Designing a nanobody against a bacterial cysteine-rich CPCC domain protein

The surface that the nanobody covers is formed by two helical stretches in the C-terminal half of the target, together with the adjoining loops. It mixes hydrophobic side chains with polar and charged ones. The target is a cysteine-rich CPCC domain-containing protein from bacteria, possibly a single domain of it, and the binder is a 125-residue VHH.

Target sequence: MGYTCLVCNYDGLFEQPYTNGIASDEICPCCGFQYGYDDFDKKNSTFEEWRNRWIEEGCKWYSRSRKVPDKWDANEQLNIFRKTE

Starting nanobody: EVQLLESGGGLVQPGGSLRLSCAASGRTSSINFMGWFRQAPGKGREFVATILWSLGTPYYGDSVKGRFTISRDNSKNTAYLQMNSLRAEDTAVYYCAAKVTYSGPVREAENYNYWGQGTQVTVSS

The two are predicted to dock like this:
Amino acid sequence: MGYTCLVCNYDGLFEQPYTNGIASDEICPCCGFQYGYDDFDKKNSTFEEWRNRWIEEGCKWYSRSRKVPDKWDANEQLNIFRKTE
Amino acid sequence: EVQLLESGGGLVQPGGSLRLSCAASGRTSSINFMGWFRQAPGKGREFVATILWSLGTPYYGDSVKGRFTISRDNSKNTAYLQMNSLRAEDTAVYYCAAKVTYSGPVREAENYNYWGQGTQVTVSS
Repeated sequence: MGYTCLVCNYDGLFEQPYTNGIASDEICPCCGFQYGYDDFDKKNSTFEEWRNRWIEEGCKWYSRSRKVPDKWDANEQLNIFRKTE
Repeated sequence: EVQLLESGGGLVQPGGSLRLSCAASGRTSSINFMGWFRQAPGKGREFVATILWSLGTPYYGDSVKGRFTISRDNSKNTAYLQMNSLRAEDTAVYYCAAKVTYSGPVREAENYNYWGQGTQVTVSS
């Protein structure tokens, strides 16, 4: 159990992305976004731009040091973006 | 199973416009992307455009960026490709395609699971 990435919705971060406005420095092992670096001004467009590029490239697992979870599935992870009827 | 019904092709002069439609039926809730590839005679399929269904995010091939616009109407399970400023090199059969996974680059035809039968677009004087 862990914290949720604001870019790709991976839920295994070690730290909250932000605590009292201060970024964690964590690199999401799933999408590669680094808090405190890639979020320079915390705009939604920055998160969206990274997500869009990650999706375009096929939702590849980023980390070489942290193994992809068993049965990890980008479809399930991104399902929160599907509309309800 | 997903079925894709295409419409909107035809003959148009250079500089003209056409709008293609692709209506999905069947298990449409499985569709993550819907878009178009095109194939001119004697050439391989070229990525034209695709749209991320959930968010409406468009992706374009380099040769059409700025001239073509992809959109979707979620209530009709239909994608639209507005083609403006058409050129002779846009002449091709346009195939609608649906991708039911997030895995694999969206620009690669092999990652698309369902295909329409194609519609001819001809740009000629």

All structures and effects on binding described here come from computation rather than measurement. Residues are numbered sequentially along each chain, not by an antibody scheme. Each trial alters the parent sequence, meaning the best design so far, and is compared with it.

The first trial is Y102R in CDR3, and predicted affinity falls sharply. The binder's Tyr102 lies against the target's Ile55, Cys59, Ala74, Asn75 and Leu78, whereas the arginine variant cannot be placed with confidence. This largely nonpolar patch probably offers little compensation for burying a charge.

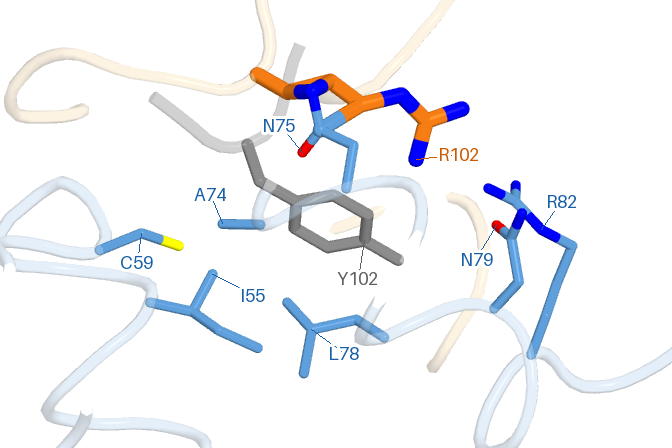
Y102R beside the target's Ile55, Cys59, Ala74, Asn75 and Leu78, with the old side chain gray, the new one orange and target residues blue. Throughout, dashed lines are the polar contacts of just the one model drawn; the discussion ignores those that don't recur across predictions.

With Y59K in CDR2, predicted binding is reduced. The binder's Tyr59 hydrogen-bonds to the backbone of the target's Asn52 and rests against Glu56. Lysine might seem a natural partner for that glutamate, but no reliable binding mode emerges, which suggests that a flexible charged chain is a poor substitute for the ring.

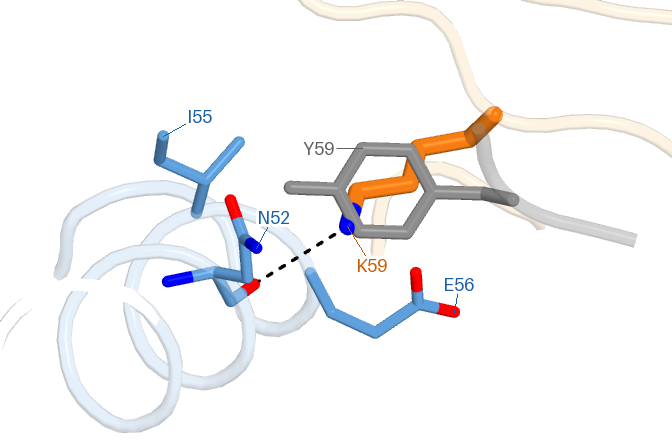
Y59K with the target's Asn52, Ile55 and Glu56.

The CDR3 change V106L leaves predicted binding essentially unchanged. Like valine, leucine touches the target's Glu56 and forms a main-chain hydrogen bond with it. Elsewhere, the binder's Gly104 gains a backbone bond to the target's Gly58, and its Tyr59 exchanges the hydrogen bond to Asn52 for simple packing. Valine is retained.

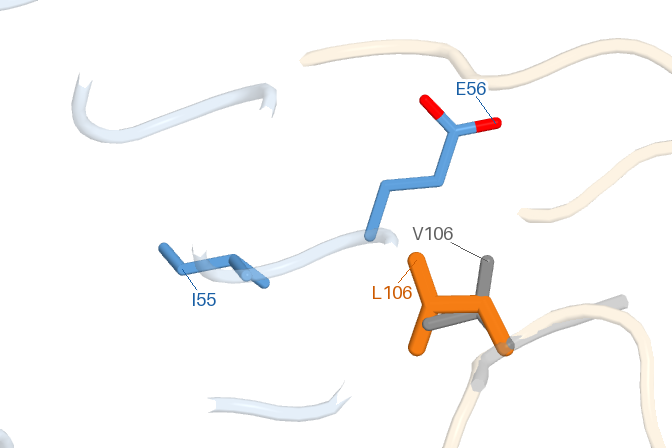
V106L near the target's Ile55 and Glu56.

The Y59E variant is predicted to bind much more weakly. Tyrosine's contacts with the target's Asn52 and Glu56 give way to an uncertain pose. Both charges now fare poorly in place of the ring, and glutamate may suffer additionally from repulsion by Glu56.

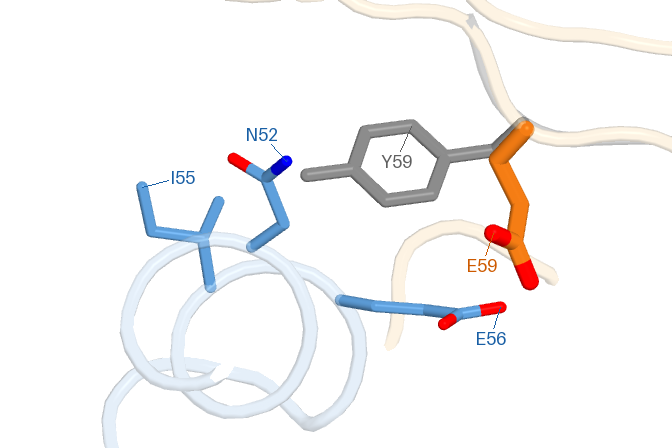
Y59E, with the variant laid onto the earlier design's pose, beside the target's Asn52, Ile55 and Glu56.

In CDR1, S29Q has little effect on predicted affinity. Neither residue makes steady contact with the target. The binder's Asn32 loses its hydrogen bond to the target's Asn75, apparently at little cost, and the starting design remains the parent sequence.

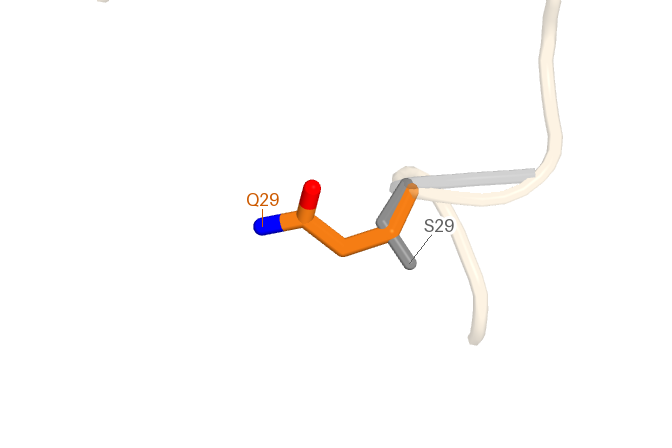
S29Q, with the old binder laid onto the new pose and no target residue close enough to draw.

The next trial is Y102L, and predicted affinity rises substantially. Leucine keeps tyrosine's contacts with the target's Cys59, Ala74 and Asn75 but no longer reaches Ile55 or Leu78. The contacts alone do not explain the gain, although a compact nonpolar side chain may settle here more easily than a bulky ring or a charged arginine. This variant becomes the parent sequence.

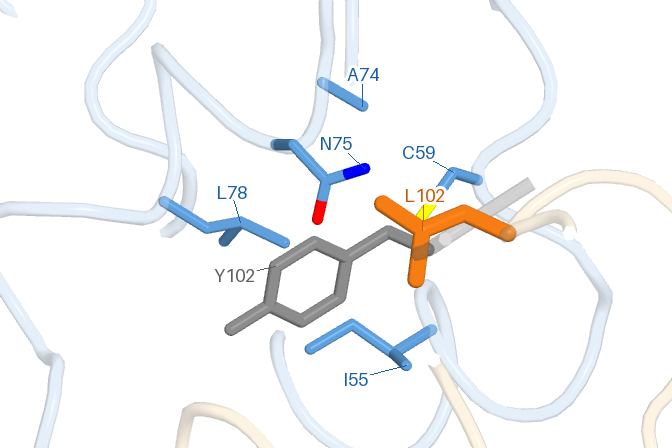
Y102L among the target's Ile55, Cys59, Ala74, Asn75 and Leu78.

Predicted binding is about the same after P105E in CDR3. Proline only grazes the target's Glu56, Glu57 and Gly58, while glutamate lies against Glu57. The like charges may be tolerated because they can remain exposed to solvent. The change is not kept.

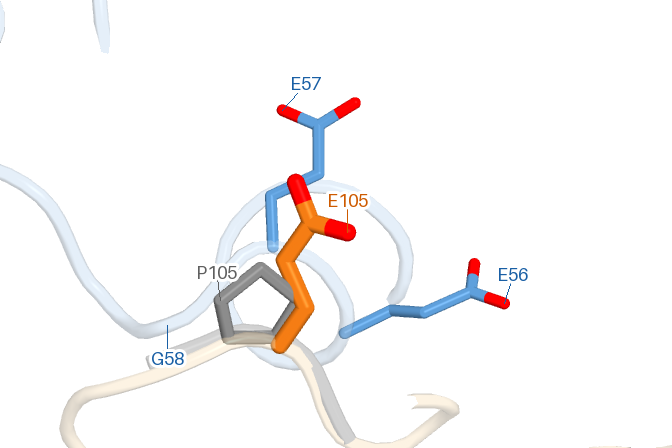
P105E next to the target's Glu56, Glu57 and Gly58.

With R107D, also in CDR3, predicted affinity decreases steeply. The binder's Arg107 forms a salt bridge with the target's Glu56, and the aspartate variant has no dependable pose. The likely cause is that an attractive pair is replaced by a repulsive one.

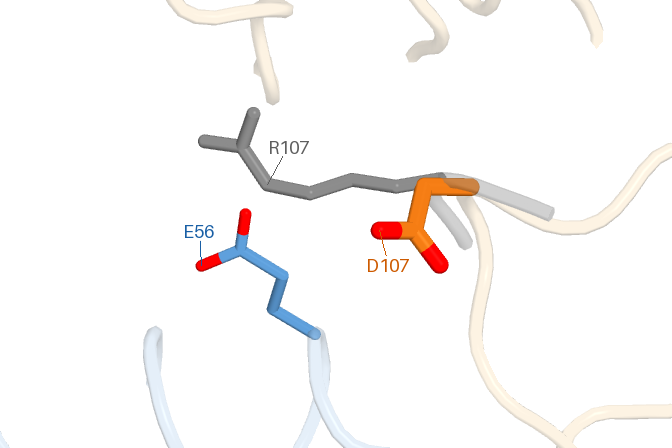
R107D opposite the target's Glu56.

V106A makes no appreciable difference to predicted affinity. Alanine preserves both the packing and the backbone hydrogen bond with the target's Glu56. The binder's Arg107 now also leans on Glu56, while its Phe33 loses contact with the target's Ile55. Since alanine, valine and leucine all serve, the main chain seems to matter most at this position, and valine stays.

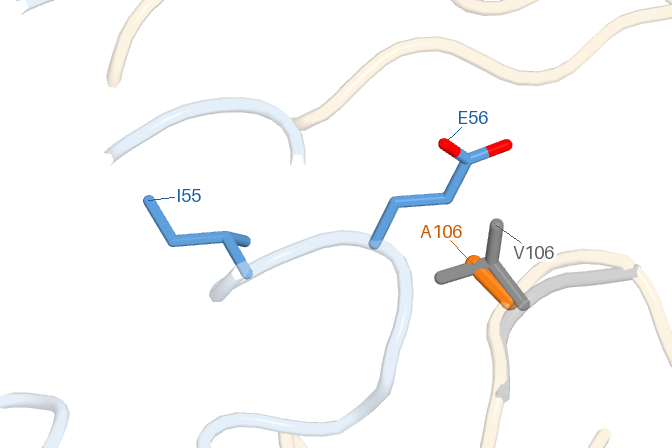
V106A near the target's Ile55 and Glu56.

One trial combines N32L, L102Y and E108K, and the variant is predicted to bind more weakly. The restored Tyr102 regains the target's Ile55 and Leu78 and adds a hydrogen bond from its backbone to Asn75. The binder's residue 32 only brushes Asn75 before and after, and residue 108 has no steady contact in either form. The loss is consistent with the earlier advantage of leucine at 102, though the other changes may contribute.

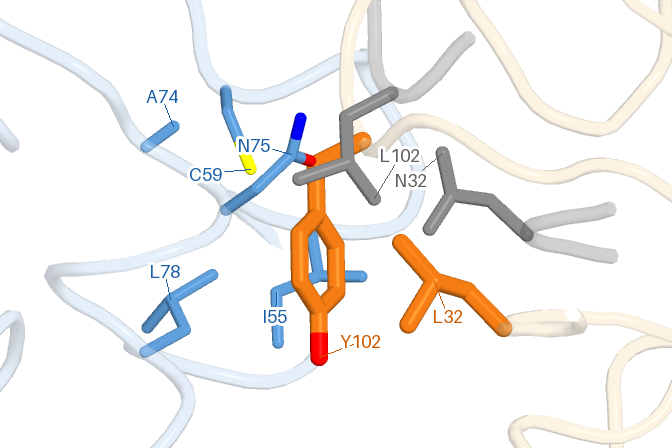
L102Y and N32L with the target's Ile55, Cys59, Ala74, Asn75 and Leu78.

For N32H in CDR1, predicted binding is effectively unchanged. Histidine lies against the target's Asn75, which asparagine scarcely reaches in this parent sequence. The closer contact brings no evident benefit and is not carried forward.

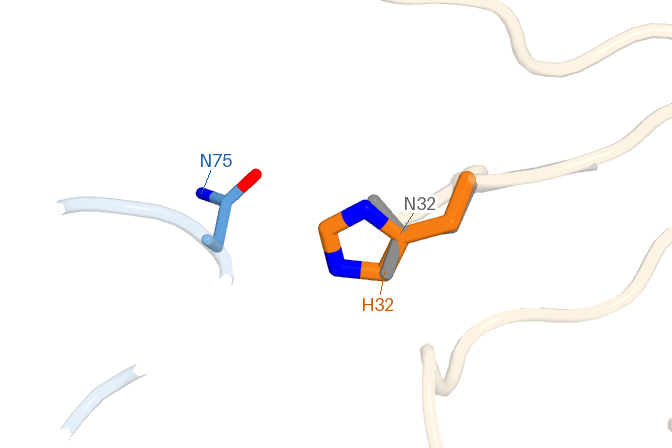
N32H beside the target's Asn75.

Predicted affinity falls with L55Y in CDR2. The binder's Leu55 sits against the target's Phe81, and tyrosine extends that contact to Arg82. However, the neighboring Ser54 loses its backbone hydrogen bond to the target's Lys83, so the larger ring may be displacing the loop.

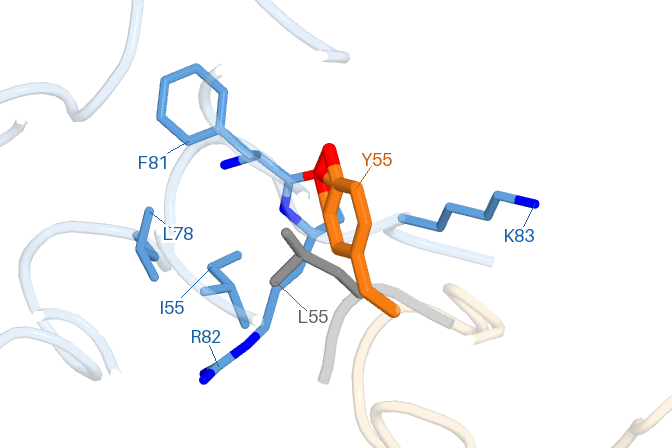
L55Y with the target's Ile55, Leu78, Phe81, Arg82 and Lys83.

When S54Y, S103L and R107N are made together, predicted binding is reduced. Tyr54 touches the target's Arg82 but lacks serine's backbone bond to Lys83. Leu103 only skims the target's Gly58 and Cys59, and Asn107 loses the salt bridge to Glu56. The binder's Gly104 gains a backbone bond to Gly58, while Leu102 leaves Cys59. The missing salt bridge is a plausible cause, but the changes cannot be separated.

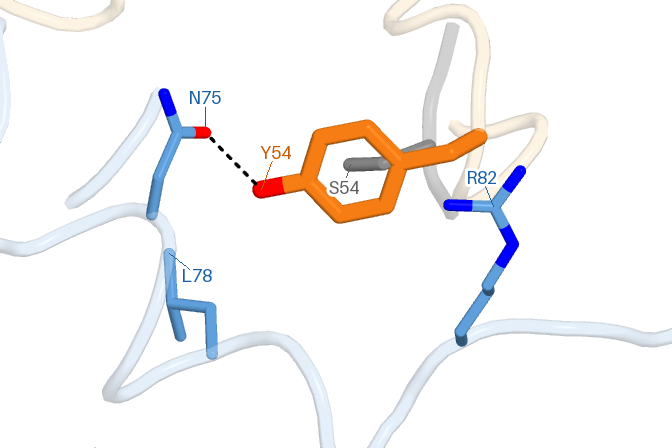
S54Y near the target's Asn75, Leu78 and Arg82.

With S103Y in CDR3, predicted affinity increases. Serine hardly reaches the target's Gly58, whereas tyrosine lies against Cys59, Trp72 and Ala74 and hydrogen-bonds to the Ala74 backbone. The ring appears to cover hydrophobic surface that serine leaves unused. The binder also gains hydrogen bonds from Gly104 to the Gly58 backbone and from framework Arg72 to the Lys83 backbone, and its Pro105 settles against Glu57. The change enters the parent sequence.

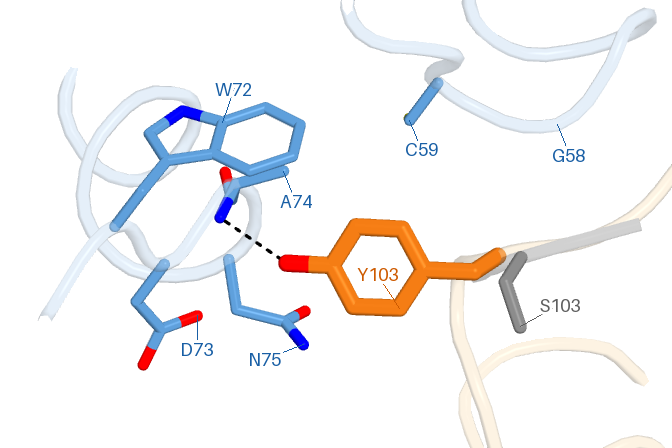
S103Y among the target's Gly58, Cys59, Trp72, Ala74 and Asn75.

L52G in CDR2 lowers predicted affinity. The binder's Leu52 contacts the target's Ile55, and glycine has no side chain to do so. The bond from framework Arg72 to the target's Lys83 also disappears. Lost hydrophobic contact, perhaps with a more flexible loop, would account for the result.

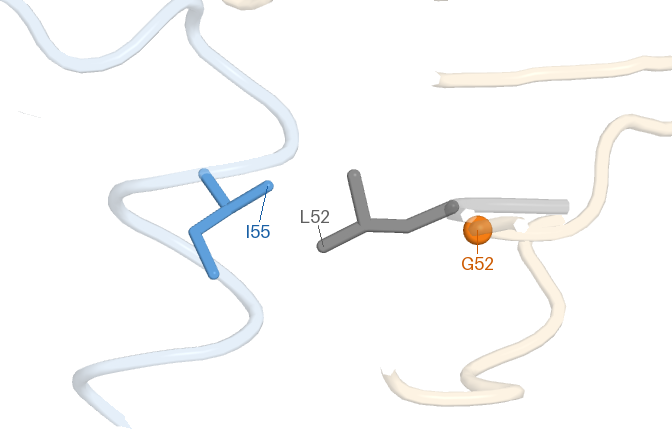
L52G beside the target's Ile55.

The Y103T variant is predicted to bind more weakly. Threonine gives up the contacts with the target's Cys59, Trp72 and Ala74, including the hydrogen bond, and merely grazes Gly58. The binder's Arg72 again loses its bond to Lys83. Like serine, threonine seems too short for this site, so tyrosine remains.

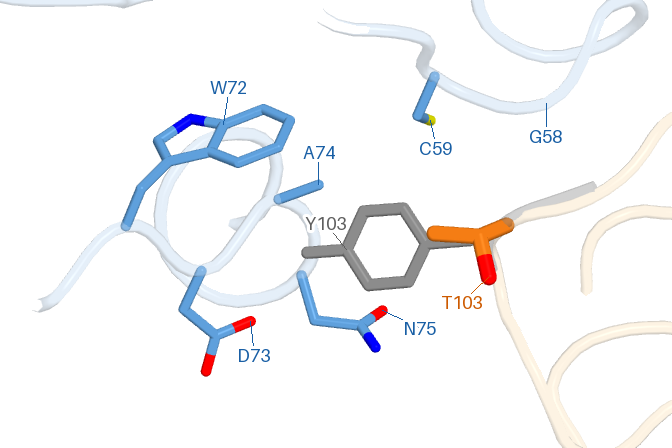
Y103T with the target's Gly58, Cys59, Trp72, Ala74 and Asn75.

After P105K, predicted affinity holds about level. Lysine keeps proline's contact with the target's Glu57 and adds a salt bridge to it. Neither charge makes a difference at this position, as might be expected where water screens the interaction. Proline is retained.

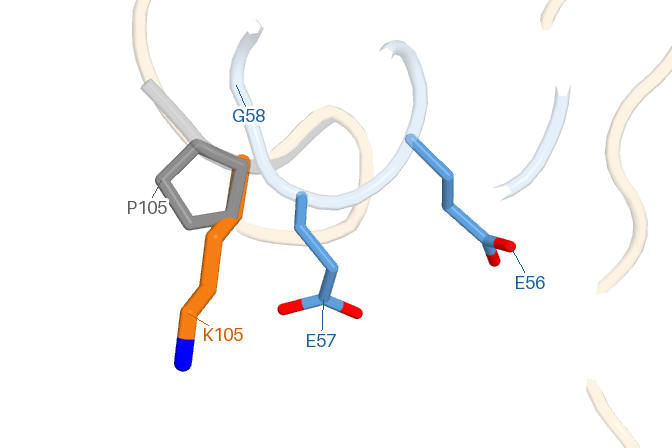
P105K next to the target's Glu56, Glu57 and Gly58.

The CDR2 changes G56D, T57V and Y59F are tried together, and predicted binding is improved. The binder's Asp56 lies against the target's Lys83, where glycine has no steady contact. The charges are complementary, although no salt bridge is seen. Val57 keeps threonine's contact with the target's Asn52. Phe59 loses the hydrogen bond to the Asn52 backbone but still touches Asn52 and Glu56, and adds Ile55. The bond from framework Arg72 to Lys83 is lost. All three changes are carried forward, and this trial alone cannot apportion the gain.

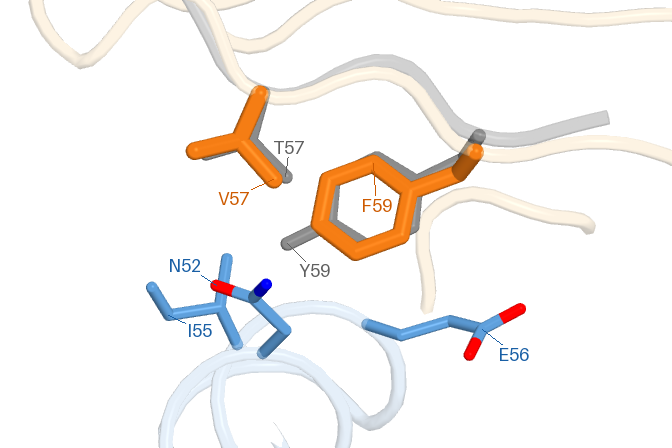
Y59F and T57V with the target's Asn52, Ile55 and Glu56.

The reversion F59Y leaves predicted binding much as it is. Tyrosine recovers the hydrogen bond to the target's Asn52 backbone and gives up the contact with Ile55. Either ring serves, so the preceding gain probably comes from G56D, T57V or both. Phenylalanine stays.

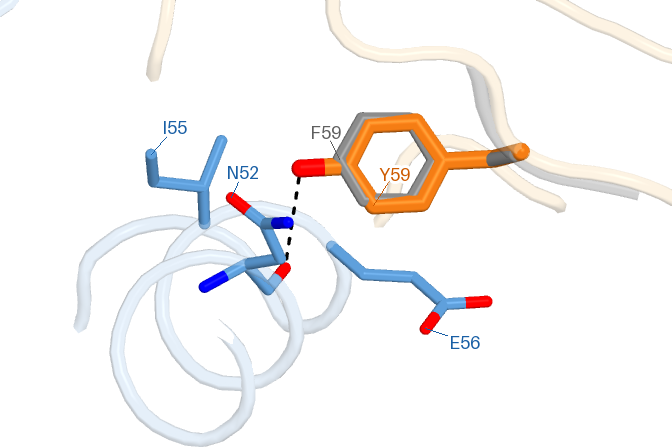
F59Y beside the target's Asn52, Ile55 and Glu56.

The best design overall carries G56D, T57V, Y59F, Y102L and S103Y. It is predicted to bind much more tightly than the starting nanobody, and its interface is modelled with confidence.

Final nanobody: EVQLLESGGGLVQPGGSLRLSCAASGRTSSINFMGWFRQAPGKGREFVATILWSLDVPFYGDSVKGRFTISRDNSKNTAYLQMNSLRAEDTAVYYCAAKVTLYGPVREAENYNYWGQGTQVTVSS

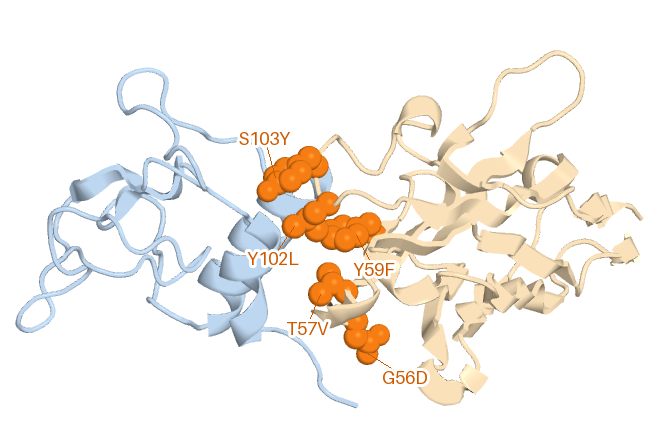
The whole final complex, with the target pale blue, the binder pale orange and side chains that differ from the start shown as orange spheres.

Against this target, the predictions favor an interface carried by CDR3 and CDR2. In CDR3, they favor leucine at 102 against the target's Cys59, Ala74 and Asn75, tyrosine at 103 reaching Trp72 and the Ala74 backbone, and arginine at 107 paired with Glu56. Between these, binder residues 104 and 106 form backbone bonds with the target's Gly58 and Glu56, and positions 105 and 106 tolerate varied side chains. In CDR2, the predictions favor leucine at 52 against the target's Ile55, leucine at 55 against Phe81, and an aromatic ring at 59 over Asn52 and Glu56. Asp56 and Val57 of the binder are supported only as a pair, and keeping its Ser54 backbone bonded to the target's Lys83 appears prudent.

The predictions disfavor a charge at binder position 59, arginine or tyrosine at 102, a short polar residue at 103, an acid at 107, glycine at 52 and tyrosine at 55. Additional contacts are no guarantee of higher predicted affinity, and how well each side chain suits its site appears to matter more than how much of the target it touches.